Side-chain substitutions in a minibinder for a Reichenbachiella antibiotic biosynthesis monooxygenase

Target, the monooxygenase or possibly one domain of it: MNTEIKELVIYTIKEELKMEYQKVQHIVKACLEEMPGYLGVQSYRSCGQDNQLMDWVGWETLAHAKNAQQELEKHPQFALLMQYVADMKFSGHFKN

Starting binder, 66 residues: SDFEEELREVEALVKEAGLEGNKKLLFLIELIRSVYEYTKSPRTKEVAFEELQEVRKEIEEIIASQ

Backbone model:
């Protein structure tokens, strides 16, 4: 399908928590898998800054992506996950 | 539930190992518990349970090394 949406998120993890974040990363991915319209995620680590990550998340539509963000923000675990994050470098949605 | 029993065992091991001041560990345990409690997906509950089991193993290794 040529109409899917990509959500690009680039962020850093607090230096004192970066090893702990590795332990929770697949829990985070599992939480995304239950969201309507989710098409998968690819995650990368910066070659020059090992606490900087990039996630490319696929969604069937922009509405799905935005609804998932709203749903995640309602859950208490979202505030906990944000405590691992030092800086949100970029967040945006793209289409072909 | 098996998760609640595992959580109680992990919390007891935290005390036995003297790790009640380890904020990083306690934060991880709370995150796992919160994910388990609020997800609607059986698969995500299983992932959270498995991660809690890994935390238990790590604490047991610390105790064994004391």
């Amino acid at each position: 399908m040529n109409t899917e949406i990509k959500e690009l998120v680039i962020y850093t993890i607090k230096e004192e928590l970066k090893m702990e974040y590795q332990k929770v990363q697949h829990i985070v991915k599992a939480c995304l898998e239950e969201m309507p319209g989710y098409l998968g995620v690819q995650s990368y680590r910066s070659c020059g800054q090992d606490n900087q990550l990039m996630d490319w998340v696929g969604w069937e539509t922009l509405a799905h992506a935005k609804n998932a963000q709203q749903e995640l923000e309602k859950h208490p675990q979202f505030a906990l996950l944000m405590q691992y994050v030092a800086d949100m470098k970029f967040s945006g949605h793209f289409k072909n | 539930s098996d998760f609640e029993e595992e959580l109680r065992e992990v919390e007891a091991l935290v005390k036995e190992a003297g790790l009640e001041g380890n904020k990083k560990l306690l934060f991880l345990i709370e995150l796992i518990r919160s994910v388990y409690e609020y997800t609607k997906s059986p698969r995500t509950k299983e992932v959270a349970f498995e991660e809690l089991q890994e935390v238990r193993k790590e604490i047991e290794e610390i105790i064994a090394s004391q």

The site on the target was mostly helical. One stretch ran from E16 to E34, mixing nonpolar residues (L17, V24, I27, A30, C31) with polar and charged ones (E20, K23, H26, E34). Another included the loop residues H75 and P76, followed by helical Q77, L80, L81, Q83 and Y84.

Every structure and binding outcome here came from computation, not experiment. Each trial was compared with the baseline, meaning the best design up to that point. The first baseline was the starting binder, which could not be placed reliably on the target.

Trial 1. S41K put a long, positive side chain into a binder loop, where the serine had no dependable contacts. The variant came out behind in the prediction and was dropped. It too lacked a reliable placement, leaving no contacts to explain the result.

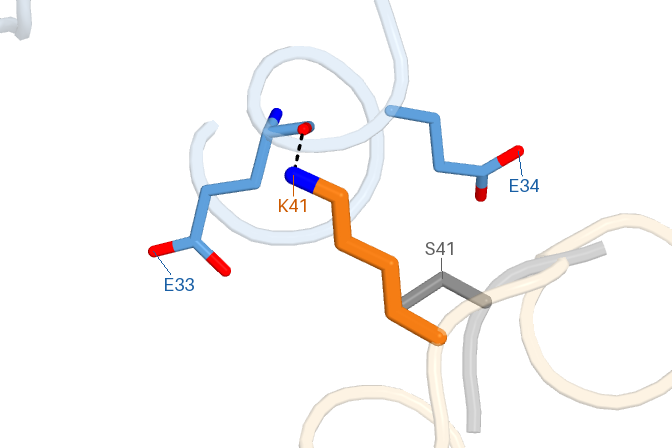
S41K near target E33 and E34, with the old side chain in gray, the new one in orange and target residues in blue. The close-ups each come from a single predicted structure, whose polar contacts are dashed; the text follows the consensus of the predictions, so the two can differ.

Trial 2. K24E in the binder's helix 2 and R43E in helix 3 reversed two positive charges, neither with an established target partner. Together they were predicted to diminish binding, so the starting design stayed. The binding mode remained uncertain. Extra negative charge may have been unhelpful near a site with several glutamates, but no contact supported that idea.

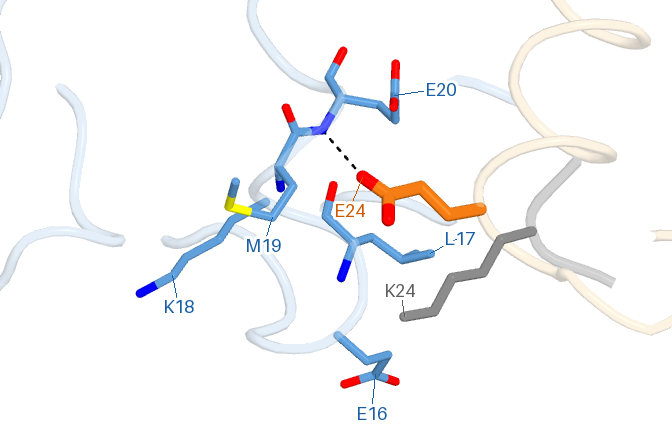
K24E with target residues E16 through E20.

Trial 3. K24P and E37R changed two charged residues in the binder's helix 2, again with no known contacts to give up. This pair came out ahead in the prediction and became the baseline. The binder now had a credible placement, with its P24 against target L17, while its R37 made no consistent contact. Proline is compact and nonpolar and can be tolerated near the start of a helix, so it plausibly suited that spot, although neither substitution was tested alone.

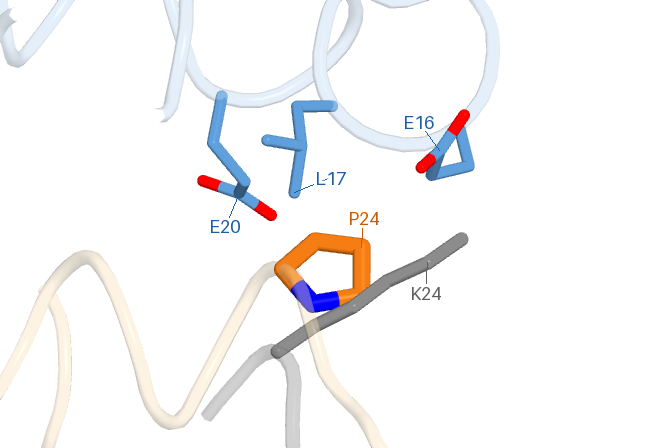
K24P beside target E16, L17 and E20.

Trial 4. V35L and T44I enlarged two binder side chains. V35, in helix 2, had touched target I27, C31 and Q77, while T44, in helix 3, had rested against target A30 and hydrogen-bonded to its backbone. Predicted binding was essentially unchanged, and the pair was not kept. Binder L35 reached only target C31, whereas I44 met target A30, C31 and E34. Binder R43 gained a hydrogen bond to the target A30 backbone, and S41 lost touch with target E34. Gains and losses may have cancelled.

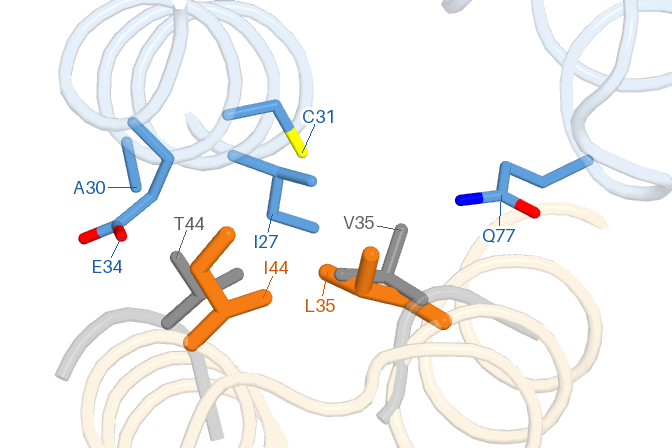
T44I and V35L among target I27, A30, C31, E34 and Q77.

Trial 5. K23Q removed a charge from the binder's helix 2, at a lysine with no persistent target contact. The prediction hardly moved, and the baseline stood. The glutamine found no lasting partner either, although binder E51 picked up a contact with the target's own K23. Binder position 23 appeared to lie outside the working interface.

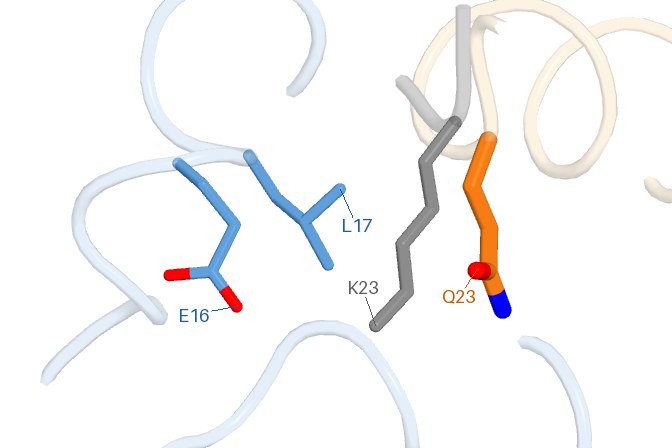
Binder K23Q with target E16 and L17.

Trial 6. L31P replaced a leucine in the middle of the binder's helix 2 that had nestled against target V24, L80 and L81. It was predicted to diminish binding sharply and was discarded. The complex could no longer be modelled with confidence. Proline probably did double damage, vacating a hydrophobic patch and disrupting the helix, since it cannot donate a backbone hydrogen bond.

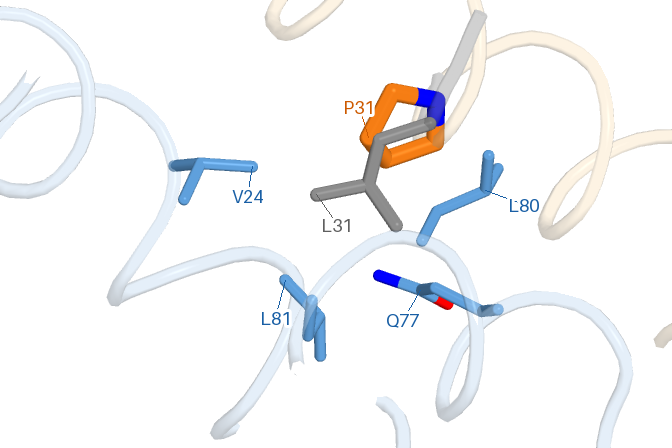
L31P facing target V24, Q77, L80 and L81.

Trial 7. L28V shortened a residue in the binder's helix 2 that had lain against target E20 and K23 and formed a backbone hydrogen bond to target Y84. The variant came out far ahead in the prediction and took over as the baseline. Valine kept both neighbors but not the hydrogen bond, and binder F27 lost its contact with target Q83. Those changes did not explain the gain. Perhaps the shorter side chain let the helix sit more comfortably against the target.

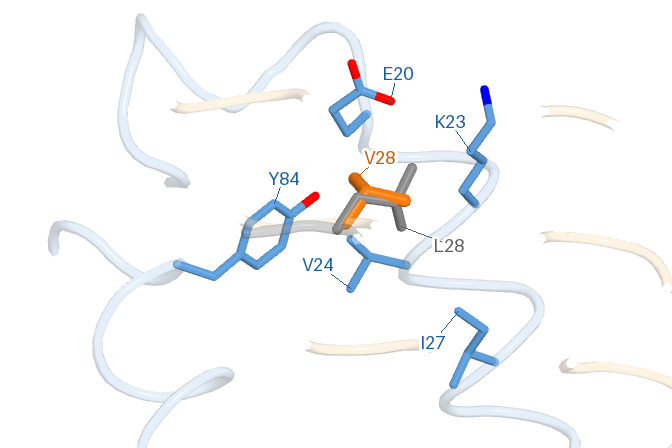
L28V with target E20, K23, V24, I27 and Y84.

Trial 8. F27I and Y38H altered two aromatic residues in the binder's helix 2. F27 had contacted target L17, L80 and Y84, and Y38 had covered target H75 and P76. The prediction put this variant far behind, and it was set aside. The new isoleucine touched target Q83 and Y84 but missed both leucines, and the histidine kept only P76. Binder P24 and V28 gained backbone hydrogen bonds to target Y84, which apparently could not offset the lost nonpolar contact. The two substitutions' shares could not be separated.

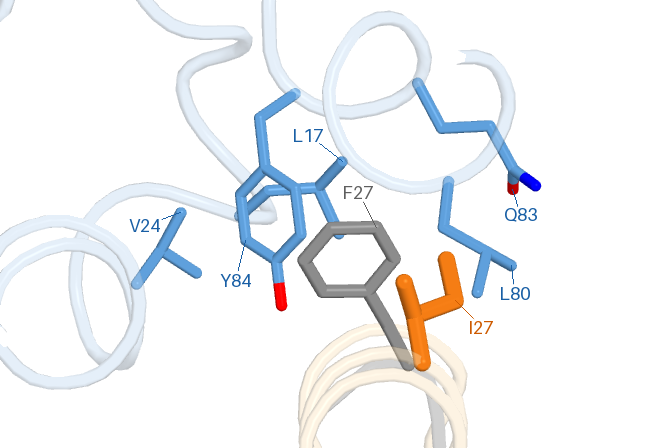
F27I with target L17, V24, L80, Q83 and Y84.

Trial 9. V47Q placed a longer, polar side chain in the binder's helix 3, where valine had sat against target H26 and A30. On its own, it was predicted to diminish binding greatly, so valine stayed. No trustworthy placement remained. The helices probably met closely here, leaving glutamine too little room or no partner for its amide.

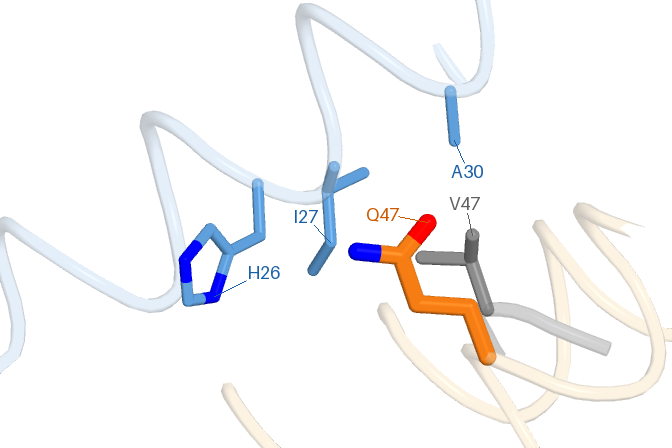
V47Q opposite target H26, I27 and A30.

Trial 10. T44V swapped a hydroxyl for a methyl with little change in shape. In this baseline, binder T44 had touched target A30 and hydrogen-bonded to both the A30 backbone and target E34. The substitution was predicted to boost binding strongly and was carried forward. Valine gave up the hydrogen bonds and settled against target A30 and C31. Elsewhere, binder F27, Y38 and V47 gained contacts with target Q83, Q77 and I27, respectively, while binder L31 lost target I27 and Q77, and V35 lost target C31. A small nonpolar group seemed to suit this spot better than a hydroxyl, which is costly to strip of water. Isoleucine had brought no net gain in trial 4, perhaps because it was larger or because V35L accompanied it.

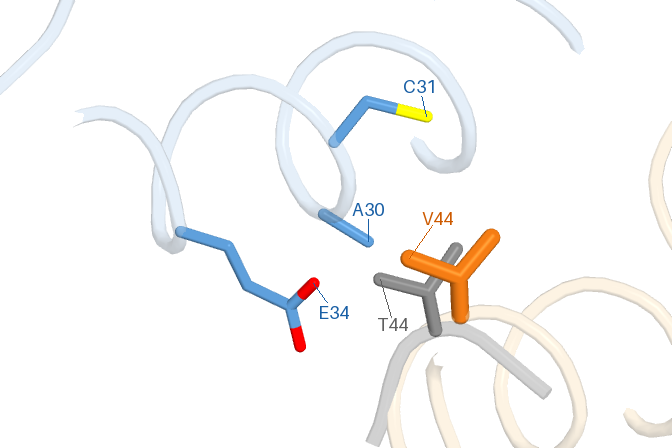
T44V beside target A30, C31 and E34.

Trial 11. V28L restored leucine at binder position 28, where valine had been touching target E20 and K23. It came out far behind in the prediction and was not retained. Leucine met the same two residues, while binder P24 lost a contact with target M19. This mirrored trial 7, so the preference for valine held in two backgrounds, though the contacts again said little about why.

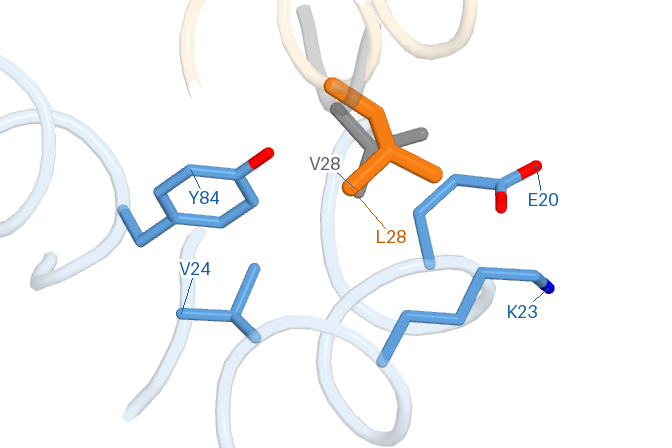
V28L with target E20, K23, V24 and Y84.

Trial 12. P24L, V28I and E51Q were made together. Binder P24 had touched target L17 and M19, and V28 had touched target E20 and K23. E51, in the binder's helix 3, had lain along target K23, H26 and I27, with a hydrogen bond to H26. A large drop in binding was predicted, and the baseline held. The variant had no dependable binding mode. Added bulk at 24 or 28, or the missing negative charge near target K23, could each have been responsible.

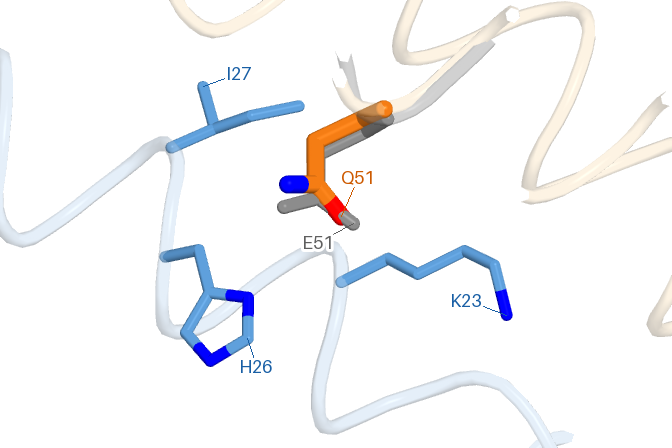
E51Q with target K23, H26 and I27, the variant overlaid on the earlier design's pose.

Trial 13. V35T and Y38A made one binder residue more polar and another much smaller. V35 had contacted target I27 and Q77, and Y38 had spanned target H75, P76 and Q77. The variant came out about level in the prediction and was not adopted. Threonine retained target I27, and alanine retained P76. Binder L31 regained target I27 and Q77, while binder P24, F27 and E51 lost target M19, Q83 and I27, respectively. This end of helix 2 seemed forgiving. Tolerating alanine here also cast more suspicion on F27I in trial 8, without proving it responsible.

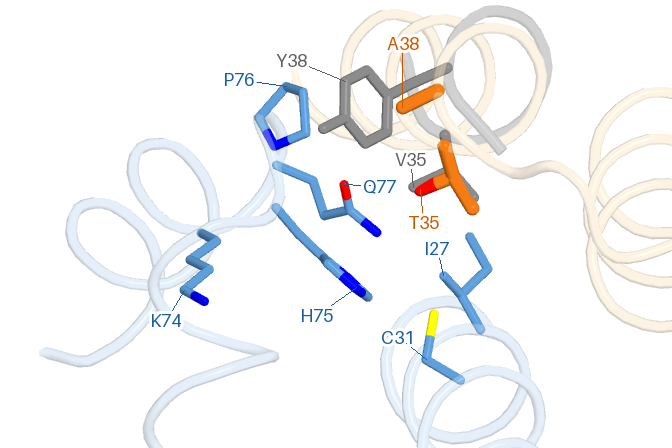
V35T and Y38A with target I27, C31 and K74 through Q77.

Trial 14. E51Y exchanged the binder glutamate that had contacted target K23, H26 and I27, and hydrogen-bonded to H26, for an aromatic ring. The prediction left it far behind, so glutamate remained. The binder could not be positioned with any certainty. Tyrosine was bulkier and uncharged, and probably a poor replacement for a flexible carboxylate beside lysine and histidine.

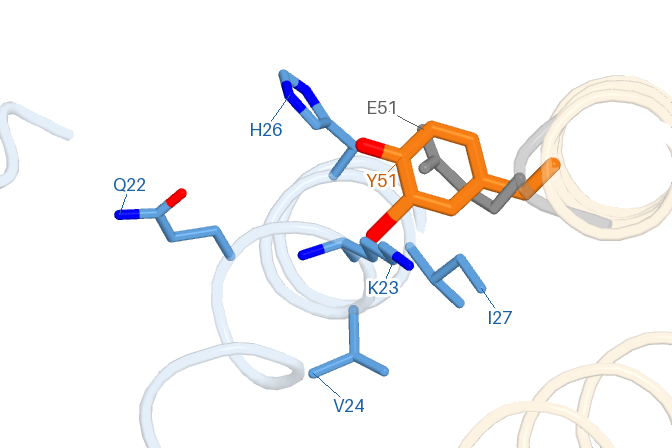
E51Y with target Q22, K23, V24, H26 and I27.

Trial 15. E30Y, L31M and E51P changed both of the binder's interface helices. E30 had only grazed target L80, L31 had contacted target V24 and L80, and E51 had held its place against target K23, H26 and I27. The combination was predicted to diminish binding severely and was abandoned. Again, no reliable complex emerged. Proline within helix 3, which also removed the hydrogen bond to target H26, was a likely cause, but the other two substitutions could not be judged separately.

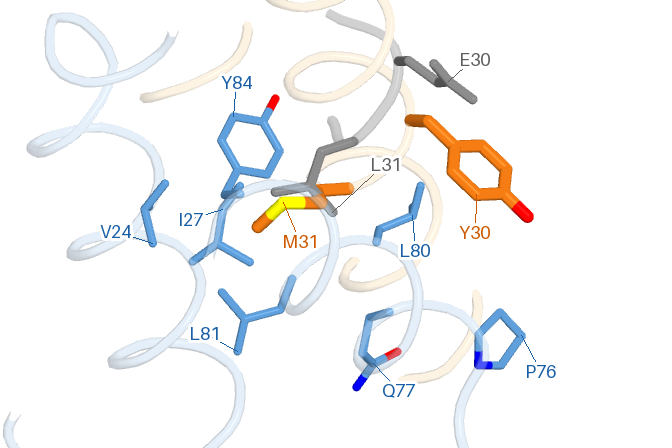
L31M and E30Y with target V24, I27, P76, Q77, L80, L81 and Y84.

Trial 16. F27L, L31F and S34T reshaped one face of the binder's helix 2. F27 had touched target L17, L80, Q83 and Y84, L31 had touched target V24 and L80, and S34 had just brushed target Q77 and L80. The trio was predicted to boost binding and became the baseline. Binder L27 kept all its predecessor's partners but L80. F31 spread across target V24, I27, Q77, L80 and L81, and T34 met target P76, Q77 and L80. Binder V28 regained the backbone hydrogen bond to target Y84, while P24 lost target M19 and Y38 lost target Q77. Moving the aromatic ring one helical turn may have filled the hydrophobic patch better, though no single substitution could claim the credit.

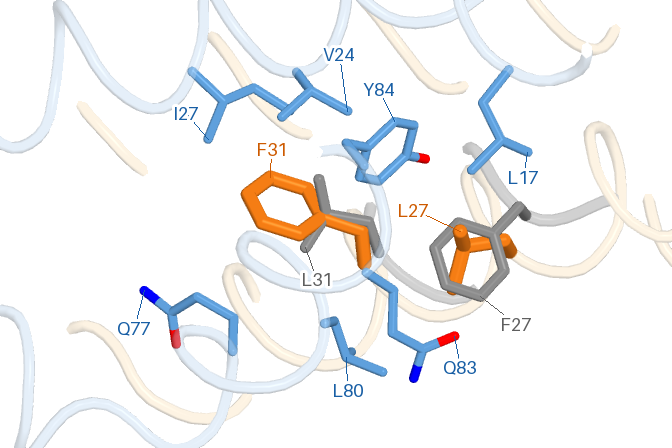
L31F and F27L with target L17, V24, I27, Q77, L80, Q83 and Y84.

The best design overall came from trial 16 and carried K24P, F27L, L28V, L31F, S34T, E37R and T44V. It came out far ahead of the start in the prediction, with a confidently modelled interface.

Final binder: SDFEEELREVEALVKEAGLEGNKPLLLVIEFIRTVYRYTKSPRVKEVAFEELQEVRKEIEEIIASQ

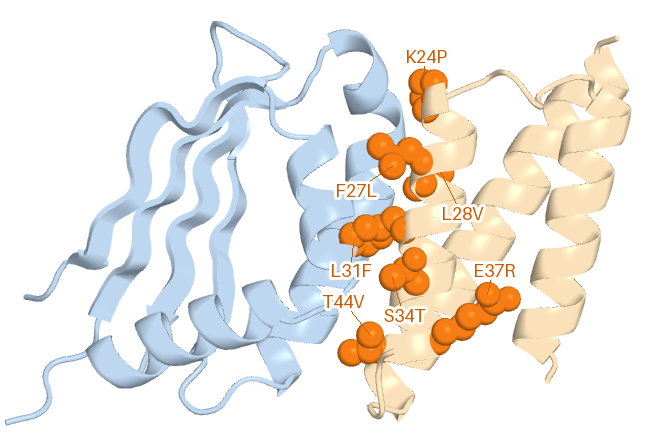
The final complex, with the target in pale blue, the binder in pale orange and side chains that differ from the start as orange spheres.

For this target, the predictions favored a binder whose helix 2 covered the nonpolar surface around target L17, V24, I27, L80, L81 and Y84. Phenylalanine at binder position 31, flanked by L27 and T34, worked as a set, with binder P24 against target L17. The clearest single preferences were for valine: over leucine at binder position 28, beside target E20 and K23, over threonine at 44, against target A30 and C31, and over glutamine at 47, against target H26 and A30.

At the polar edge, the predictions favored keeping binder E51 hydrogen-bonded to target H26. In the final model, binder V55 touched target K23, E58 formed a salt bridge with that lysine despite lying near target E20, and S41 hydrogen-bonded to target E34, though the value of these contacts was not isolated. Binder positions 23, 35 and 38 appeared more tolerant. The things to avoid were proline in the middle of an interface helix, longer side chains at 28 and 47, and a bulky ring at 51.